# Nanobody mutations at the interface with a DUF1858 protein

The target was a bacterial DUF1858 domain-containing protein.

Target sequence: MAKITKDTGIIDAVQEHPEIIEVFQEYGLGCIGCMAANFETIGEGAGAHGLDVDALIEDINKKISE

Starting nanobody, numbered sequentially rather than by an antibody scheme: DVQLVESGGGLVQAGGSLRLSCAASGFTSDNQLDYWGRQAPGKGREWVSGISAKTGKTAYASSVKGRFTISRDNAKNTLYLQMNNLKPEDTALYYCARLIFSKPPLEYWGQGTQVTVSS

This is the structural model for those sequences.
């Protein structure tokens, strides 16, 4: 199973795994287009929002494994 | 003149079914992710289901998996959400959205269609 990391591109991730939008919304990231317009990677976007990037990545990979 | 217009909402008894439609017009890109979201009164927006135009992959929120089905009719440029076994907690304004993978990425939302599930 492909593994998402903090260096994975936001657009690539949502194209391959649309379900991660749910995880982004749970973390308060409701406008994916806005995030992808300003940041290339998940780590950059989450970090800029003050989120726990490691926790976010863990939750994303759990979601993909379901 | 891009536009997303939802339809198919209404009042339905618990256990019932509805099919929502989202008609897209004016878009020139075919590289996108389409999705349904919903917003219940007094709550934040909740992602419901998505479909990638590039990969064809579909995905569902845990709360609707097994009950809702997303699909597209490319000839009509229309997104559908089939909702079965509806519950009162599904009551919300349902909206479709299109995330276009341009530079910069652009996201568009429809105005929404109300779904009300009575117990």
């Amino acid at each position: 199973m492909a593994k998402i990391t903090k260096d994975t591109g936001i657009i690539d991730a949502v194209q391959e795994h649309p379900e991660i939008i749910e995880v982004f919304q749970e973390y308060g990231l409701g406008c994916i287009g806005c995030m992808a317009a300003n940041f290339e990677t998940i780590g950059e976007g989450a970090g800029a929002h003050g989120l726990d990037v490691d926790a976010l990545i863990e939750d994303i990979n759990k979601k993909i494994s379901e | 003149d891009v536009q997303l217009v939802e339809s198919g909402g209404g009042l339905v008894q618990a256990g019932g079914s509805l099919r929502l439609s989202c008609a897209a017009s004016g878009f020139t890109s075919d590289n996108q992710l389409d999705y349904w979201g919903r917003q219940a009164p007094g709550k934040g927006r909740e992602w419901v289901s998505g479909i990638s135009a590039k990969t064809g992959k579909t995905a569902y929120a845990s709360s609707v998996k097994g009950r809702f089905t997303i699909s597209r009719d490319n000839a009509k440029n229309t997104l559908y959400l089939q909702m079965n076994n509806l519950k009162p907690e599904d009551t919300a304004l349902y909206y479709c959205a299109r995330l276009i993978f341009s530079k910069p990425p652009l996201e568009y939302w429809g105005q929404g269609t109300q779904v009300t599930v009575s117990s």

All structures and effects on binding described here were computed predictions, not measurements.

## CDR1 and the target's alanine pair

For N31→D/P105→V, the predicted binding verdict was strongly favorable, and this mutant became the running best. In CDR1, D31 kept the hydrogen bond that N31 had made to target Q15. In CDR3, P105 had rested against target I11, A36 and A37, and valine retained only the two alanines. A small branched hydrocarbon plausibly suited their methyl groups, and removing proline may have let the loop settle differently.

Elsewhere, binder S52 and K54 gained contact with target Q15, the serine through a hydrogen bond, while binder L33, W47 and E107 lost contacts with target I21, E19 and I32, respectively. Neither mutation could be credited alone.

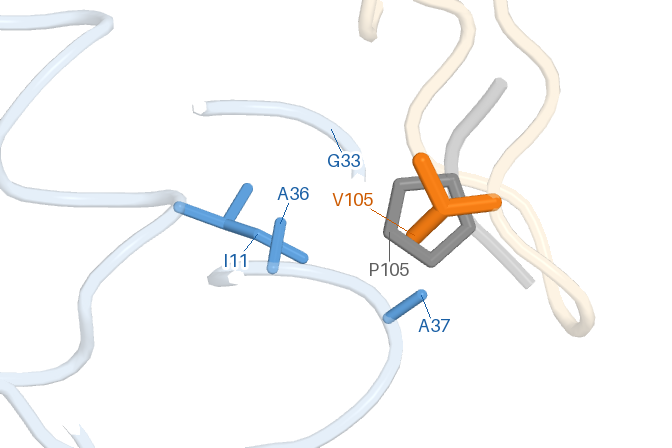
Binder P105→V beside target I11, G33, A36 and A37, with the old side chain in gray, the new one in orange and target residues in blue. These views use one predicted model apiece and draw its polar contacts as dashes; the text counts only contacts that most of the models share.

## CDR2 and the surface around target Q15

Introduced into this binder, K54→H/K57→R was a predicted setback for binding. Histidine lay against target Q15 much as K54 had. Binder K57 had formed a salt bridge with target E16, whereas arginine hydrogen-bonded to that residue's backbone and paired its charge with target E19. Binder S52 also lost its hydrogen bond to target Q15, and binder T55 its packing there. Keeping a positive charge at 57 was evidently not enough to preserve the arrangement of CDR2.

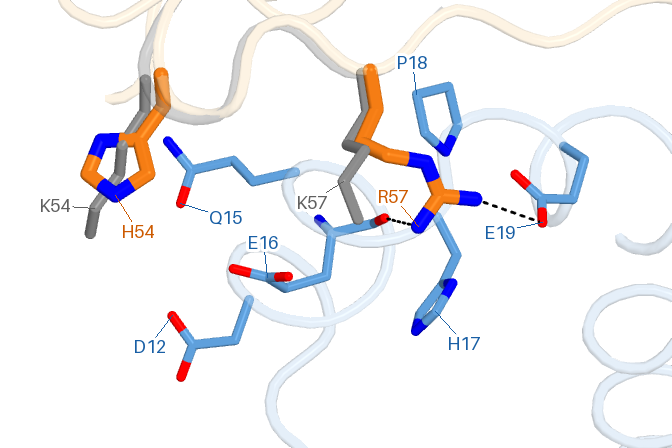
Binder K54→H/K57→R with target D12, Q15, E16, H17, P18 and E19.

When the binder took on T55→S/E107→D, the modelled result was weaker binding. Serine kept the hydrogen bond from position 55 to the backbone of target Q15 but, lacking threonine's methyl group, no longer nestled against that residue. In CDR3, E107 had only grazed target C31 and G33, and the shorter aspartate grazed G33 alone. Binder S52 lost its hydrogen bond to target Q15 and binder K54 its contact, so a looser hold on this glutamine may have contributed.

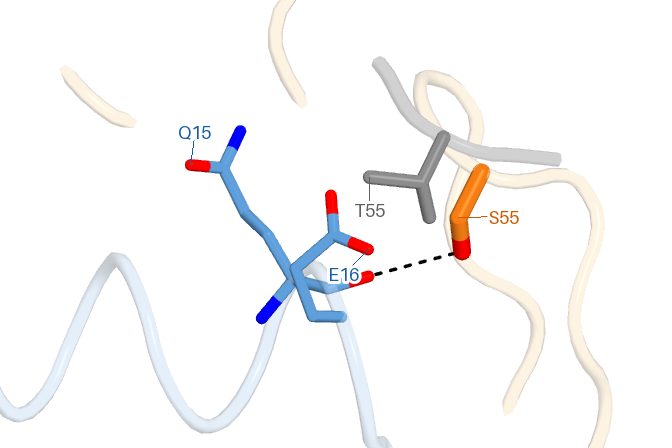
Binder T55→S next to target Q15 and E16.

Set against the running best, S52→Y/T55→N was predicted to underperform it. Tyrosine still touched and hydrogen-bonded to target Q15, but N55 gave up both of threonine's interactions and found no lasting partner. Binder K54 lost contact with target Q15, and the salt bridge between binder K57 and target E16 disappeared. Either the bulky ring or the loss of threonine could have displaced the loop.

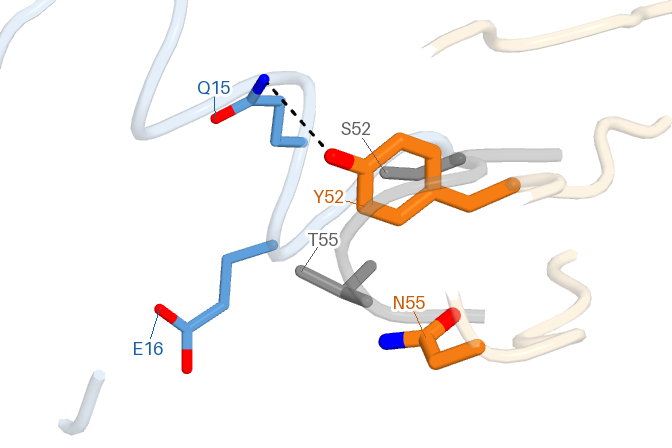
Binder S52→Y/T55→N with target Q15 and E16.

In summary, D31→T/K57→F was a large predicted setback. Beforehand, binder D31 had hydrogen-bonded to target Q15, and binder K57 had lain along target E16 and P18, pairing with the glutamate. The mutant could not be placed reliably on the target, leaving no new contacts to interpret. Phenylalanine cannot form a salt bridge, which offered one possible reason, but the threonine may also have mattered.

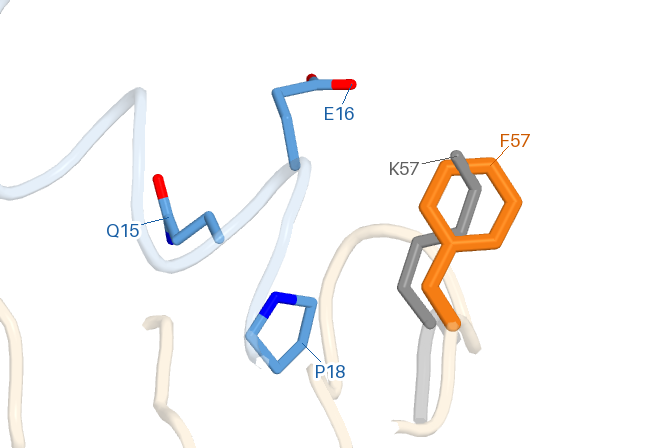
Binder K57→F with target Q15, E16 and P18.

For S52→D alone, the computed binding verdict was strongly unfavorable. Aspartate lost serine's hydrogen bond and only brushed target Q15. Its CDR2 neighbors K54 and T55 also lost their contacts with that residue, and new contacts elsewhere did not compensate. A carboxylate is costly to shield from water, and this closely fitted spot probably accommodated one poorly.

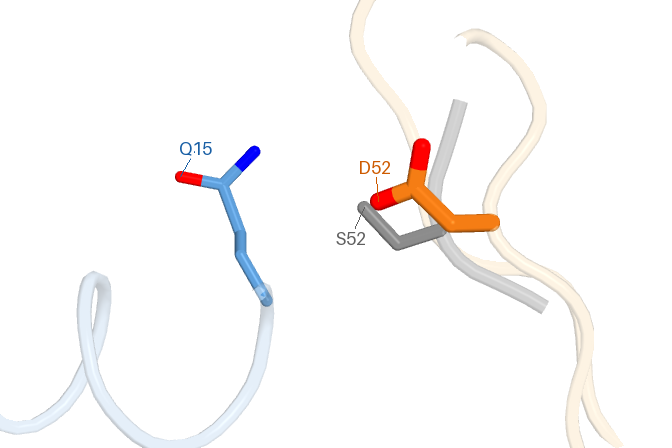
Binder S52→D beside target Q15.

Introduced at the same position, S52→A was a predicted improvement for binding and was carried forward. Alanine stayed against target Q15 without hydrogen-bonding to it. Binder D31 also lost its hydrogen bond to that glutamine, while binder L99 gained contact with target G33. Together with the tyrosine and aspartate mutants, this suggested that a small, uncharged side chain mattered more at 52 than a hydrogen bond. Such bonds can add little when both partners must first give up bonds to water.

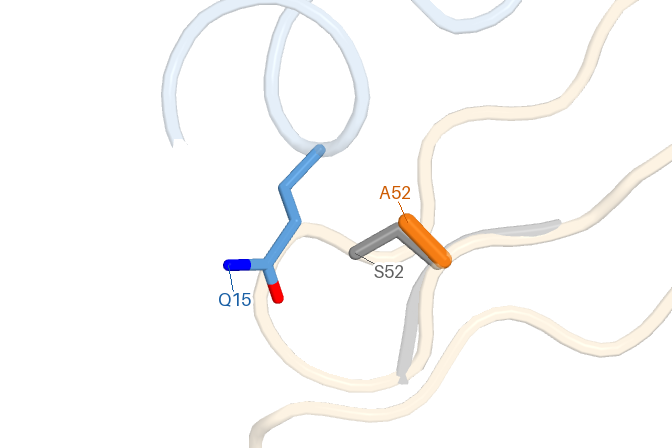
Binder S52→A beside target Q15.

With A53→L added to the new running best, essentially no change in binding was predicted, and alanine was retained. Neither side chain made a persistent contact with the target. Although it adjoined a sensitive CDR2 position, the extra hydrophobic surface apparently had nothing to cover.

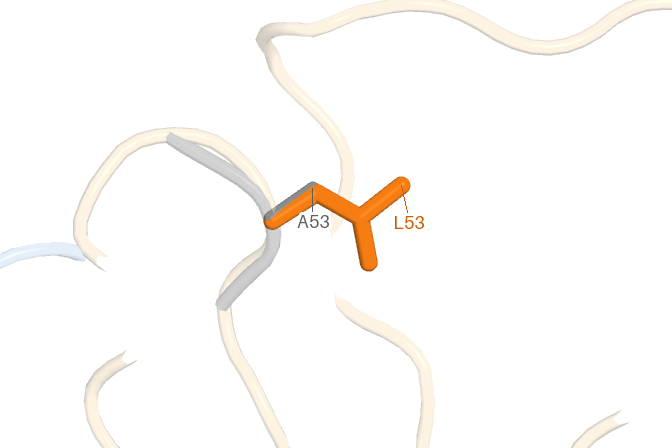
Binder A53→L, with no target residue near enough to be drawn.

## CDR3, CDR1 and the target's nonpolar patch

Compared with the running best, F101→N was predicted to fall short. The CDR3 phenylalanine had spanned target I11, Q15 and A36, whereas asparagine reached only I11. Binder L33, L99 and E107 picked up contacts, but binder T55 no longer fitted against target Q15. A short polar amide seemed a poor substitute for a broad ring on this largely nonpolar surface.

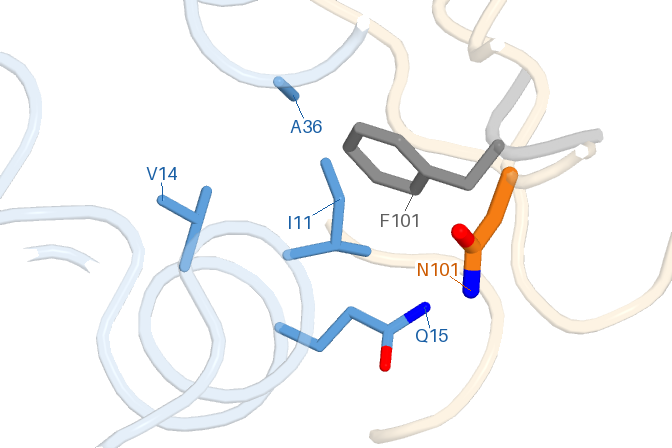
Binder F101→N among target I11, V14, Q15 and A36.

Overall, D31→N/T58→I was computed to be a neutral change, and it was not adopted. Restoring asparagine in CDR1 turned a glancing contact with target Q15 into a hydrogen bond, while CDR2 position 58 only skimmed target P18 with either side chain. The added bond brought no evident benefit. This hinted that valine at 105 had mattered more than aspartate at 31 in the first mutant, though neither was tested alone.

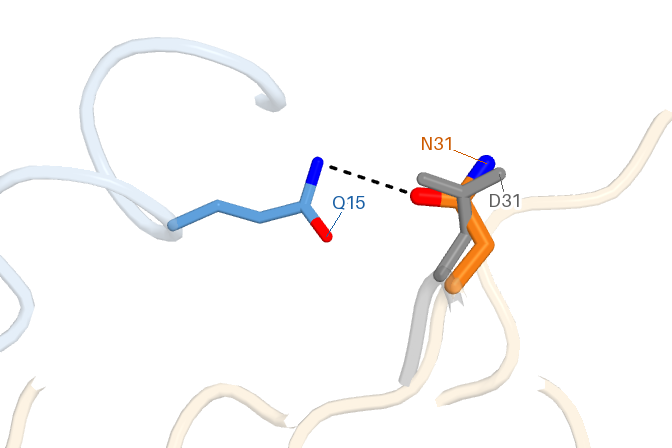
Binder D31→N near target Q15.

For F101→Y/V105→Y, the predicted binding verdict was strongly unfavorable. Binder Y101 kept target I11 and Q15 but lost A36, and binder Y105 met target G33 and A37 where valine had covered A36 and A37. Both CDR3 positions had therefore let go of target A36. The added bulk and hydroxyl groups may have prevented a close fit, but the cost could not be assigned to either tyrosine.

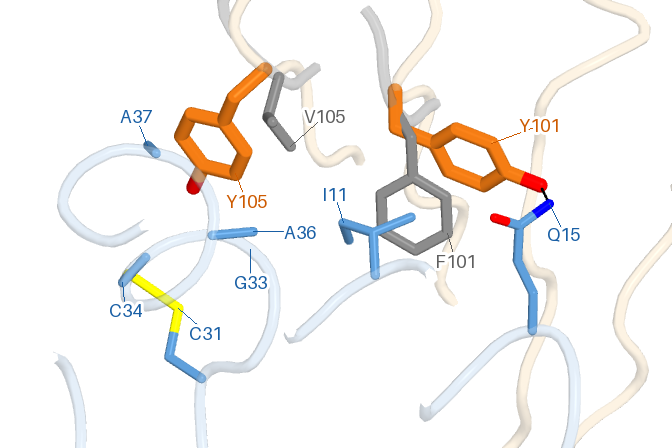
Binder F101→Y/V105→Y with target I11, Q15, C31, G33, C34, A36 and A37.

Introduced into CDR1, D30→L/Y35→N was a predicted improvement for binding and became the running best. Leucine, like the aspartate before it, made only marginal contact with target Q15. Binder Y35 had had no consistent partner, and N35 just reached target I21. These contacts did not explain the gain. Binder F101 did extend onto target V14, so an indirect effect on the seating of CDR3 was possible.

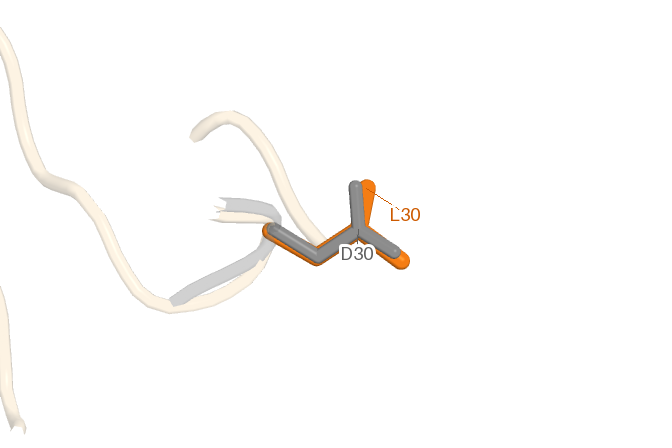
Binder D30→L, with no target residue within drawing distance.

When this binder took on F101→L, the expected result was reduced binding. Phenylalanine had covered target I11, V14, Q15 and A36, of which leucine retained only Q15. Binder V105 also came away from target A36 and A37. Binder K103 gained contact with target I11 and a salt bridge to target E40, but these did not make up the difference. Hydrophobic character alone appeared insufficient at 101.

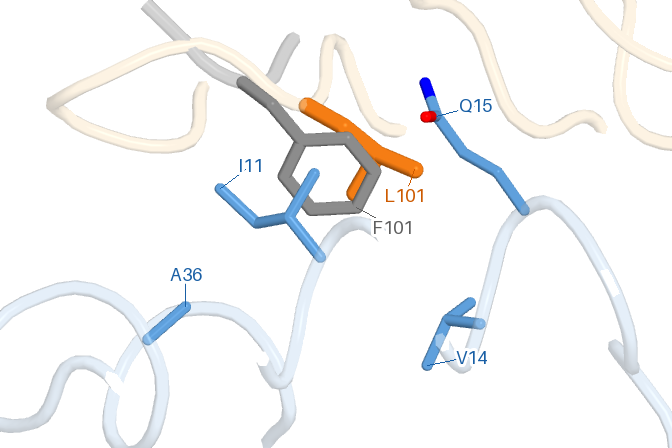
Binder F101→L among target I11, V14, Q15 and A36.

Against the running best, F101→W was predicted to underperform. Tryptophan kept target I11, Q15 and A36 and added I32, but lost V14, which binder L33 now touched. The contacts alone gave no clear reason for the decline. The larger ring system may simply have matched the shape of the patch less well.

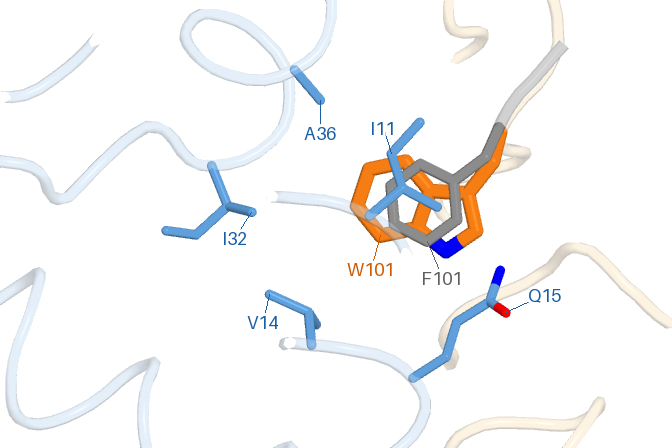
Binder F101→W with target I11, V14, Q15, I32 and A36.

Taken together, K57→T/F101→V amounted to a modelled setback. In CDR2, threonine stayed against target P18 but lost lysine's contact and salt bridge with target E16. In CDR3, valine reached only target I11, leaving the rest of phenylalanine's footprint. Both shorter side chains gave up interactions, and either could have outweighed the gains elsewhere, which included a backbone hydrogen bond from binder D31 to target Q15.

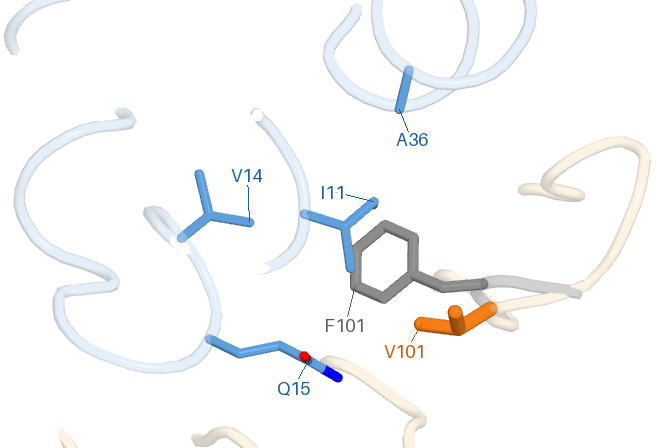
Binder F101→V among target I11, V14, Q15 and A36.

For N35→Y/F101→L, the computed binding verdict was unfavorable. Returning to tyrosine in CDR1 removed the faint contact with target I21. Binder L101 touched target I11 and Q15 but missed V14 and A36, and binder K57 no longer lay along target E16. Leucine had thus fallen short with either residue at 35, consistent with a preference for a flat phenyl ring at 101.

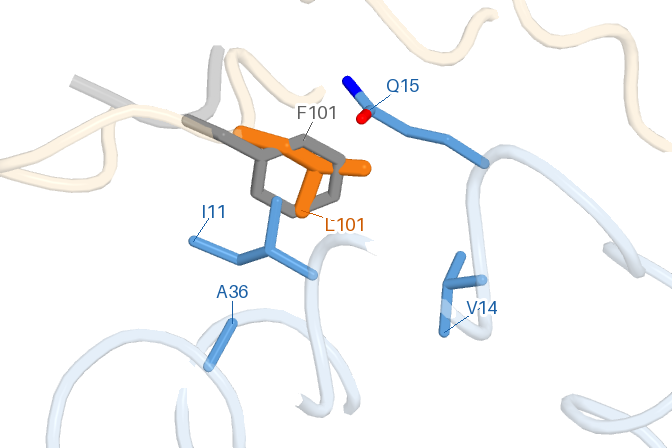
Binder F101→L, from the N35→Y/F101→L mutant, with target I11, V14, Q15 and A36.

## The whole interface

The best design overall carried D30→L/N31→D/Y35→N/S52→A/P105→V. It was predicted to bind far better than the starting nanobody, although its interface was modelled with only moderate confidence.

Final sequence: DVQLVESGGGLVQAGGSLRLSCAASGFTSLDQLDNWGRQAPGKGREWVSGIAAKTGKTAYASSVKGRFTISRDNAKNTLYLQMNNLKPEDTALYYCARLIFSKPVLEYWGQGTQVTVSS

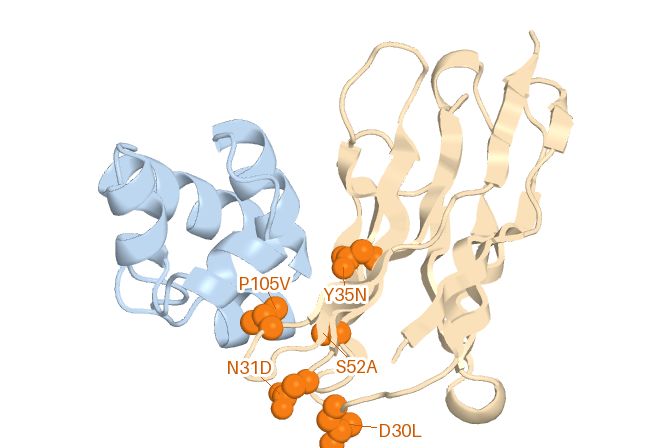
The final complex, with the target in pale blue, the binder in pale orange and side chains that differ from the start as orange spheres.

In CDR3, the predictions favored closely fitting nonpolar side chains: phenylalanine at 101 across target I11, V14, Q15 and A36, and a compact valine at 105 over target A36 and A37. In CDR2, they favored a small, uncharged alanine at 52 against target Q15, threonine at 55 to both touch that residue and bond to its backbone, and lysine at 57 paired with target E16. The evidence for 55, 57 and 105 came only from double mutants, as did the support for binder L30 and N35 at the periphery.

Several unvaried binder residues also carried the modelled interface. Framework W47 lay over target P18, I21 and E22, and framework S62 hydrogen-bonded to target E22 and K63. Binder A59 met target P18 and E19, and binder L99 covered target I32 and G33.

The predictions argued against aspartate at binder position 52, smaller or larger replacements for binder F101, paired tyrosines at 101 and 105, and changes that loosened CDR2 from target Q15 and E16. They generally favored preserving a close fit at these sites over adding hydrogen bonds or bulk.